Scientist: A phenylalanine sits on a strand of this site, with acidic residues in the surrounding loops and helices. The target is a bacterial HicB family antitoxin from a type II toxin-antitoxin system.

Target: MTEAQRYPAHVFYSEEDEGFIAIAPDLPGCSAFGDTQEEAVGELRDAIVAWQMAARQAGNPVPEPSQPSSWARRAEMSSAK

Starting nanobody: EVQLLESGGGEVQPGGSLRLSCAASGFDFIYYDMSWYRQAPGKQREWVSTISSVGITEYAESVKGRFTISRDNAKNTLYLQMSSLRAEDTAVYYCAKHPPIGGRLRPGRFAYWGQGTLVTVKP

Colleague: That is the target's Phe33, numbering each chain sequentially, without an antibody scheme. All structures and outcomes here are computed, not measured. Each design mutates the template, meaning the best binder so far.

Scientist: With phenylalanine in place of both Ile30 and Tyr31, and isoleucine in place of Ser53, does binding match, exceed or fall short of the template's?

Colleague: It is predicted to fall far short, with no reliable placement. In the template, the two CDR1 residues lie against target Gly29, while Ser53 in CDR2 hydrogen-bonds to target Gly29 and Ser31. Losing that small hydroxyl side chain may contribute.

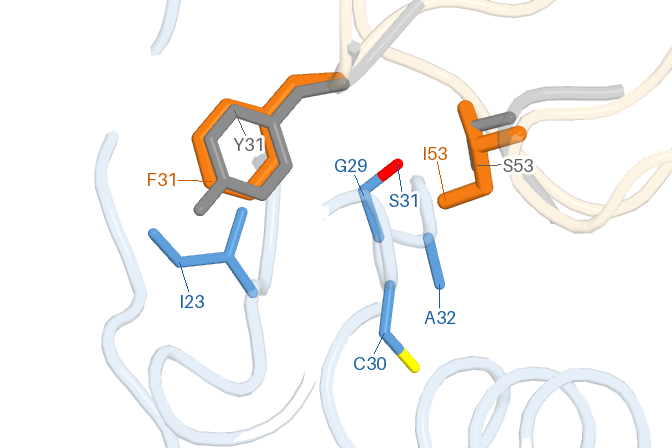
Phenylalanine in place of Tyr31 and isoleucine in place of Ser53, overlaid on the template's pose near target Gly29 and Ser31, with old side chains gray, new ones orange and target residues blue. Each close-up shows one of several predicted models, with close polar atoms joined by dashes; the text follows the consensus of the predictions, so the two can differ.

Scientist: Is the binder worse with alanine in place of Pro100 and isoleucine in place of Arg109?

Colleague: Yes, far worse in the prediction, and its position is uncertain. Both original CDR3 residues rest against target Phe33, and Arg109 pairs with target Asp35. Alanine offers less surface, and isoleucine no charge.

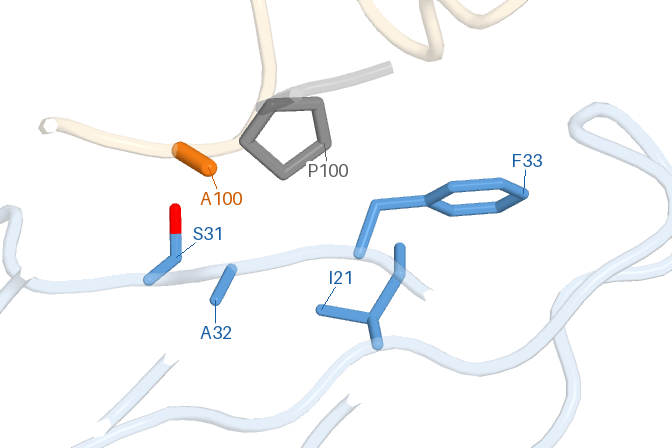
Alanine in place of Pro100, near target Ile21 and Phe33.

Scientist: I only have budget for improvements. Does serine in place of Ile101, alanine in place of Gly102 and arginine in place of Phe110 qualify?

Colleague: It doesn't; predicted binding drops sharply. Ala102 reaches target Asp46 and Ala47, and salt bridges appear elsewhere, but position 101 leaves target Phe33 and binder Tyr32 leaves target Ile21. The lost packing may outweigh the gains.

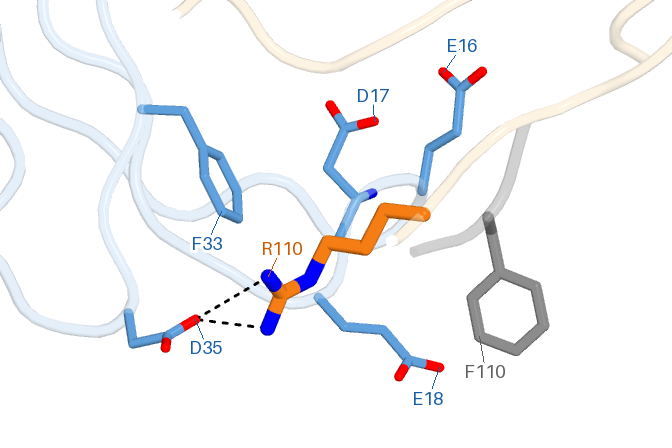
Arginine in place of Phe110, near target Glu16, Asp17 and Glu18.

Scientist: How does arginine in place of Ser53, with leucine in place of Phe110, compare with the template?

Colleague: Modelled binding falls far short, and no dependable complex emerges. Phe110 only grazes target Glu16, so I suspect the long arginine, which may not fit where serine bonds to the target.

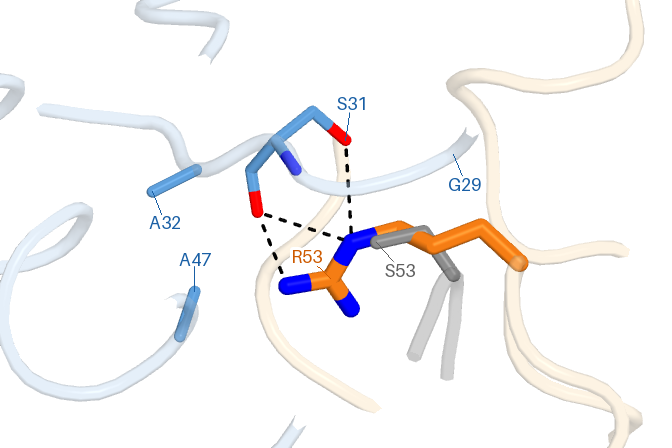
Arginine in place of Ser53, near target Gly29 and Ser31.

Scientist: Is it worse with threonine in place of Tyr31, arginine in place of Tyr32, tryptophan in place of Pro99 and asparagine in place of Tyr112?

Colleague: Yes, predicted binding is much worse, with no settled pose. Threonine may cover target Ile23 less well than Tyr31 does, and tryptophan could crowd target Asp17 and Phe33, where Pro99 sits.

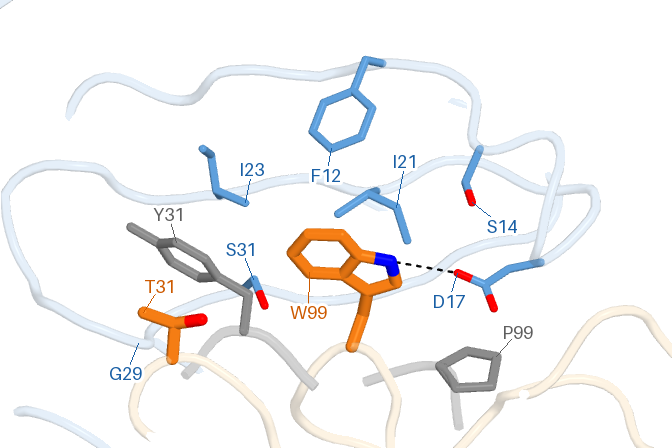
Tryptophan in place of Pro99 and threonine in place of Tyr31, near target Asp17 and Ile23.

Scientist: Does valine in place of Ile56, with proline in place of Tyr112, earn my budget?

Colleague: No; computed binding falls steeply, and the docking is uncertain. The originals only brush target Ala50 and Glu16, respectively, so contacts don't explain it. Proline might distort the base of CDR3.

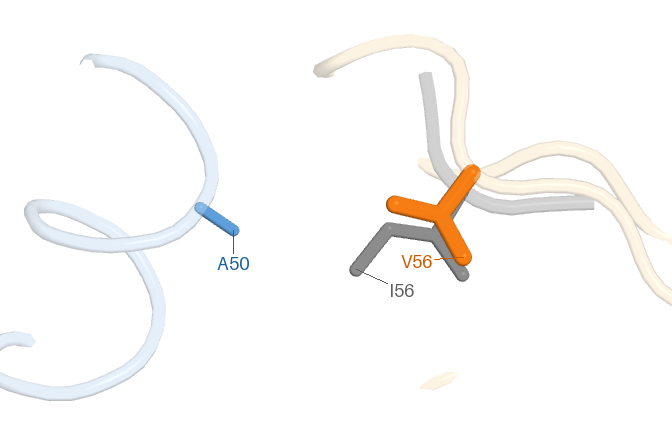
Valine in place of Ile56, overlaid on the template's pose near target Ala50.

Scientist: Does proline in place of Ser53, with alanine in place of Val54, match, beat or trail the template?

Colleague: It is predicted to trail badly, without a trustworthy pose. Proline lacks serine's hydrogen-bond donors, and alanine would probably fill less of the nonpolar patch Val54 occupies, formed by target Cys30, Ala47 and Trp51.

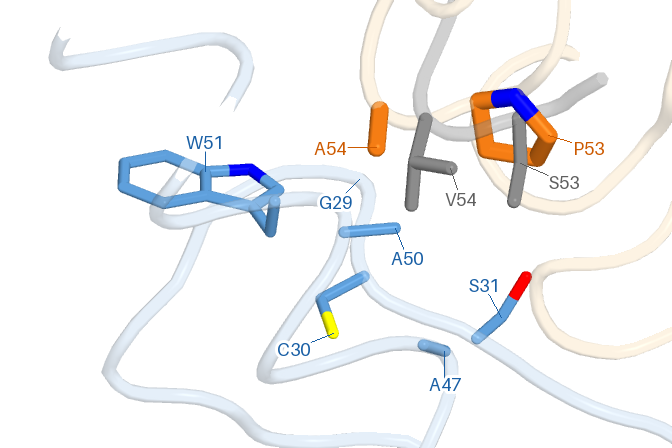
Proline in place of Ser53 and alanine in place of Val54, near target Ser31 and Trp51.

Scientist: Is binding worse with methionine in place of Ile30, isoleucine in place of Thr57 and arginine in place of Phe110?

Colleague: No, it is predicted to be better, and this becomes the template. Met30 stays against target Pro28 and Gly29, Ile57 makes no lasting contact, and Arg110 skims the target's acidic loop. There, binder Lys97 gains a salt bridge to Asp17, and binder Tyr112 a hydrogen bond to the Glu16 backbone. Positive charge may suit that loop, though Arg110 also appears in an earlier losing design.

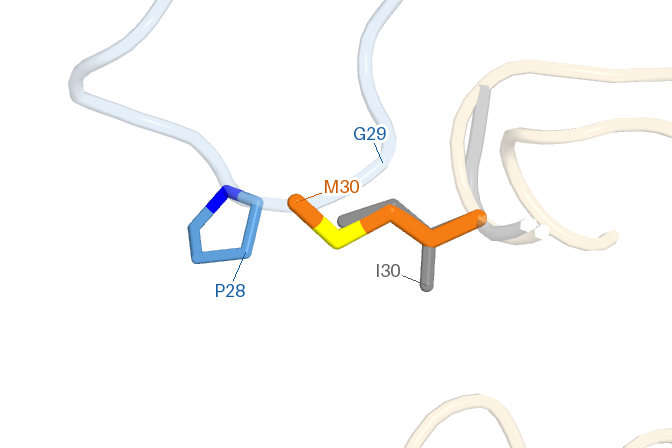
Methionine in place of Ile30, near target Pro28 and Gly29.

Scientist: Should I fund isoleucine in place of both Met30 and Gly102, glycine in place of Ile101 and proline in place of Arg106?

Colleague: No; expected binding goes far down. Position 30 loses target Pro28, and position 101 loses target Phe33. Moving a glycine and adding a proline might also reshape CDR3.

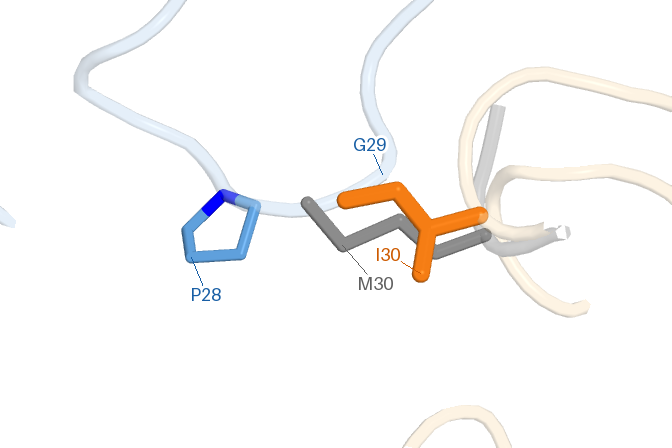
Isoleucine in place of Met30, near target Pro28 and Gly29.

Scientist: Where does binding stand with isoleucine in place of both Asp28 and Leu105, and alanine in place of Gly102?

Colleague: Far below the template's, by prediction. Neither isoleucine holds a contact. Ala102 meets target Ala47 and binder Arg104 pairs with target Glu43, but binder Tyr31 and Ile101 lose target Cys30 and Phe33, respectively. The new helix contacts apparently don't compensate.

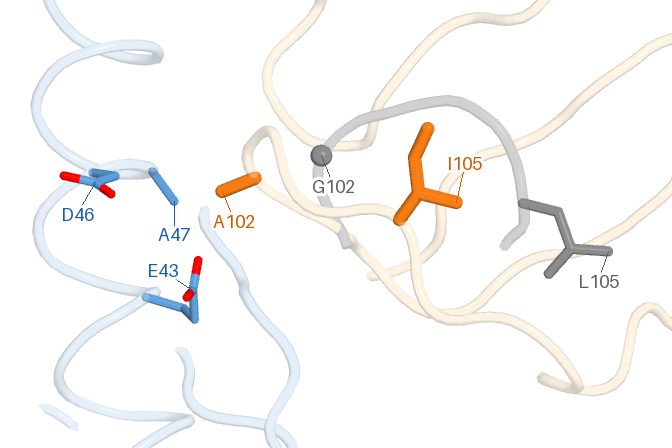
Alanine in place of Gly102 and isoleucine in place of Leu105, near target Glu43 and Ala47.

Scientist: Is it worse with lysine in place of both Tyr32 and Tyr112, and asparagine in place of Pro99?

Colleague: Yes, far worse as modelled. Lys32 and Asn99 both bond to target Asp17, but position 112 lets go of target Glu16, and binder Ile101 and Arg109 leave target Phe33. Polar bonds, which compete with water, may not repay that packing.

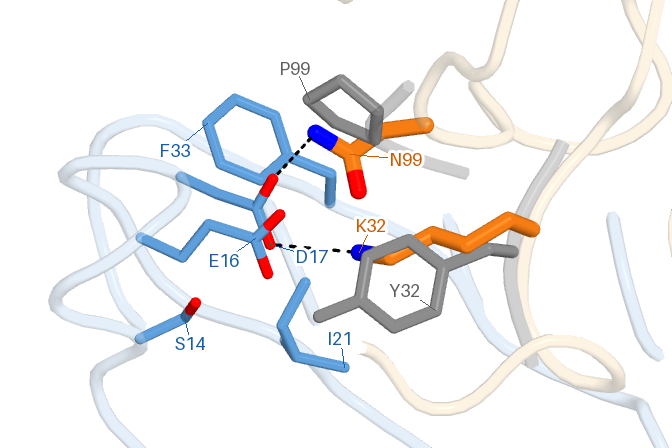
Lysine in place of Tyr32 and asparagine in place of Pro99, near target Asp17 and Phe33.

Scientist: Does tyrosine in place of both Ile56 and Lys97, with glycine in place of Tyr112, qualify as an improvement?

Colleague: It doesn't; predicted binding plunges, leaving no clear pose. Tyrosine cannot reproduce Lys97's salt bridges to target Glu16 and Asp17, and glycine has no side chain to lay against that glutamate.

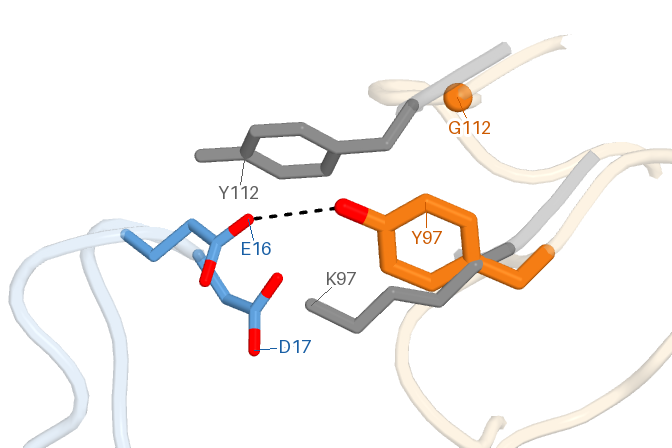
Tyrosine in place of Lys97 and glycine in place of Tyr112, near target Glu16 and Asp17.

Scientist: Take serine in place of Tyr31, threonine in place of Ser53, methionine in place of Pro100 and histidine in place of Tyr112. Above, level with or below the template?

Colleague: Far below in predicted binding, with the placement unresolved. The Tyr31 and Pro100 rings lie along the target strand, and their backbones hydrogen-bond to its Ser31 and Phe33, respectively. Replacing them may loosen that pairing.

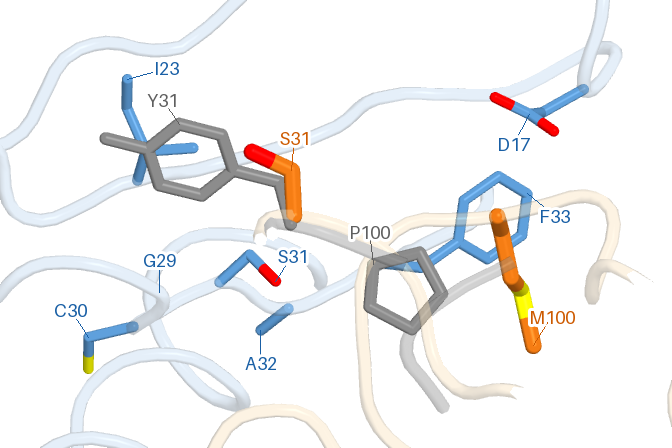
Methionine in place of Pro100 and serine in place of Tyr31, overlaid on the template's pose near target Ser31 and Phe33.

Scientist: Is it worse with tryptophan in place of Ser53, serine in place of Pro99 and leucine in place of Arg109?

Colleague: Yes, computed binding is much worse, without a convincing complex. Tryptophan is probably too bulky beside target Gly29, the other mutations alter residues that touch target Phe33, and leucine cannot pair with target Asp35.

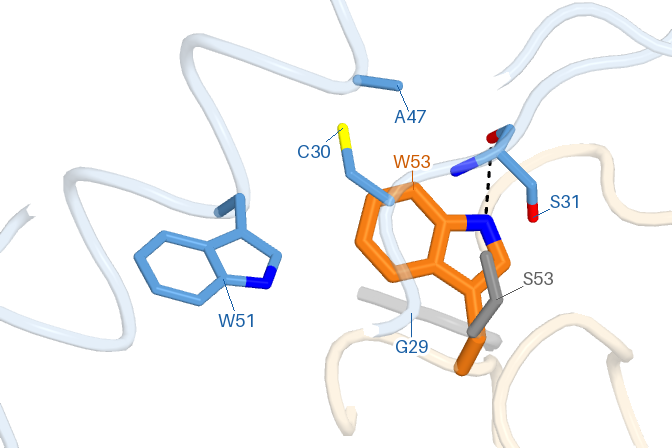
Tryptophan in place of Ser53, near target Gly29, Ser31 and Trp51.

Scientist: Is glutamate in place of Tyr31, leucine in place of Lys97 and threonine in place of Pro100 worth funding?

Colleague: No; modelled binding drops heavily, and the orientation is unclear. Rings that cover the target strand are gone, and the binder becomes more negative, which probably suits this acidic site poorly.

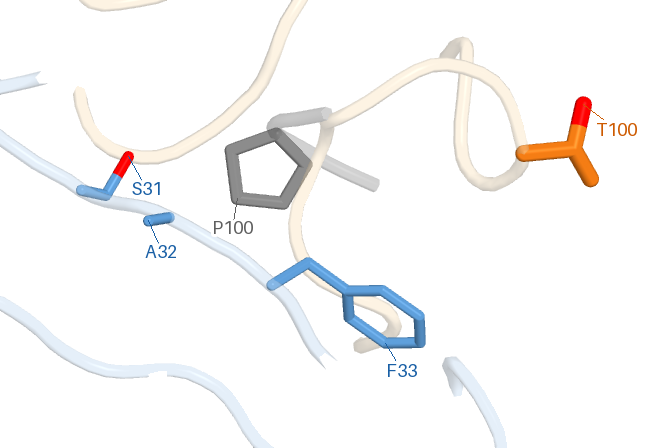
Threonine in place of Pro100, overlaid on the template's pose near target Ser31, Ala32 and Phe33.

Scientist: With histidine in place of Tyr32, leucine in place of both Pro100 and Arg109, and glutamate in place of Arg110, does binding hold, rise or fall?

Colleague: It is predicted to fall a long way, with no firm placement. Leucine may not copy proline's fit against target Phe33, and target Glu16 and Glu18 could repel the new glutamate.

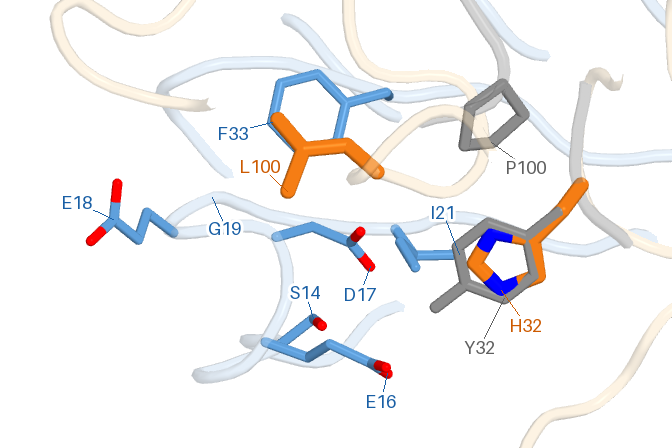
Leucine in place of Pro100 and histidine in place of Tyr32, near target Asp17 and Phe33.

Scientist: Is it worse with isoleucine in place of Asp28, alanine in place of both Tyr32 and Gly102, and serine in place of Ile101?

Colleague: No, it is predicted to bind better, and it becomes the template. Ala32 gives up target Asp17 and Ile21, while Ser101 and Ile28 just brush target Phe33 and Phe12, respectively. However, binder Val2 now meets target Glu16, and binder Arg106 pairs with target Glu39. Smaller side chains may let the loops resettle. All but Ala32 also occur in losing designs, so context seems to matter.

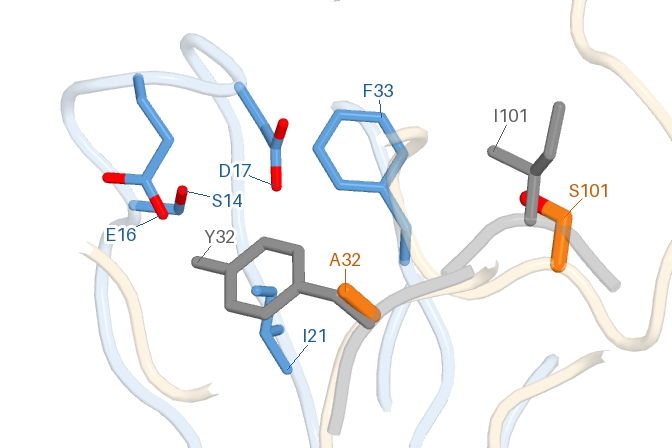
Alanine in place of Tyr32 and serine in place of Ile101, near target Asp17, Ile21 and Phe33.

Scientist: Does tyrosine in place of Ala32, with isoleucine in place of Arg106, make my budget?

Colleague: It doesn't; expected binding falls sharply. Tyrosine hydrogen-bonds to target Glu16 and Asp17, but binder Val2 loses its contact. Isoleucine also forfeits Arg106's hold on target Phe33 and its salt bridge to target Glu39. Either mutation could be responsible.

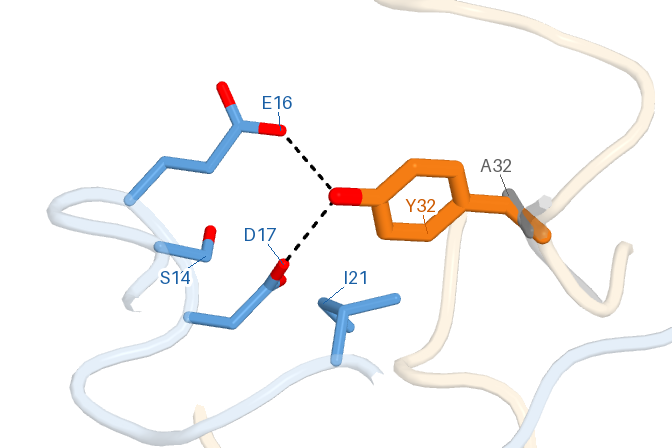
Tyrosine in place of Ala32, near target Glu16 and Asp17.

Scientist: Does phenylalanine in place of Ser52, with lysine in place of Glu58, retain, exceed or fall short of the template's binding?

Colleague: It exceeds it in the prediction, and both are kept. Neither CDR2 position steadily touches the target, so the effect looks indirect, perhaps through a more positive charge. Binder Ala102 gains target Asp46 and Ala47, and binder Arg110 pairs with target Glu18, although binder Arg106 and Arg109 lose their earlier salt bridges.

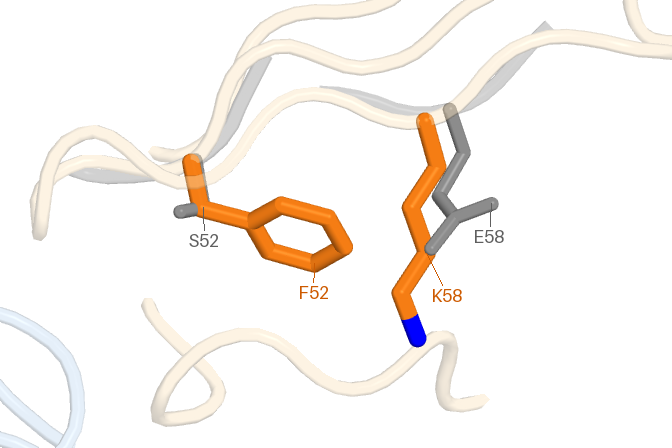
Phenylalanine in place of Ser52 and lysine in place of Glu58, with no target residue close enough to draw.

Scientist: Which design is best overall?

Colleague: That one, predicted to bind far better than the start, with a confidently modelled interface. It carries Ile28, Met30, Ala32, Phe52, Ile57, Lys58, Ser101, Ala102 and Arg110.

Its sequence: EVQLLESGGGEVQPGGSLRLSCAASGFIFMYADMSWYRQAPGKQREWVSTIFSVGIIKYAESVKGRFTISRDNAKNTLYLQMSSLRAEDTAVYYCAKHPPSAGRLRPGRRAYWGQGTLVTVKP

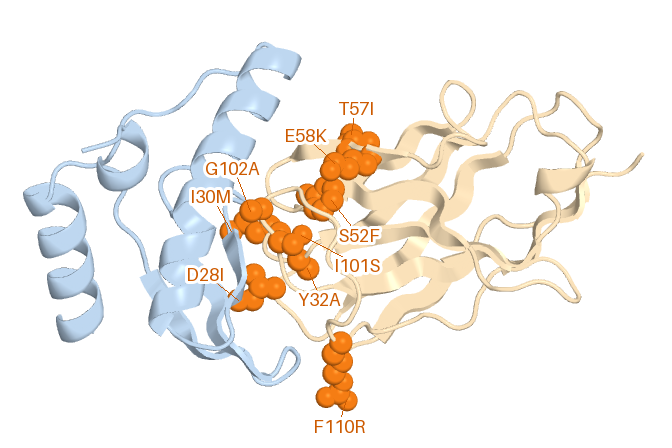
The final complex, with the target pale blue, the binder pale orange and side chains that differ from the start as orange spheres.

Scientist: What does this target want from a binder?

Colleague: The predictions favor rings along the target strand from Ser31 to Phe33, supplied by binder Tyr31, Pro99 and Pro100. In CDR2, they favor a small hydrogen-bonding Ser53, and a nonpolar Val54 against target Ala47, Ala50 and Trp51.

Around that core, they favor positive charge. In the final model, binder Lys97 pairs with target Glu16 and Asp17, while binder Arg106, Arg109 and Arg110 pair with target Glu43, Glu39 and Glu18, respectively. Binder Tyr112 also holds target Glu16.

They disfavor designs that enlarge Ser53, replace those rings or strip those charges, and extra polar bonds from binder position 32 guarantee nothing. Since every design combines mutations, each preference remains an inference.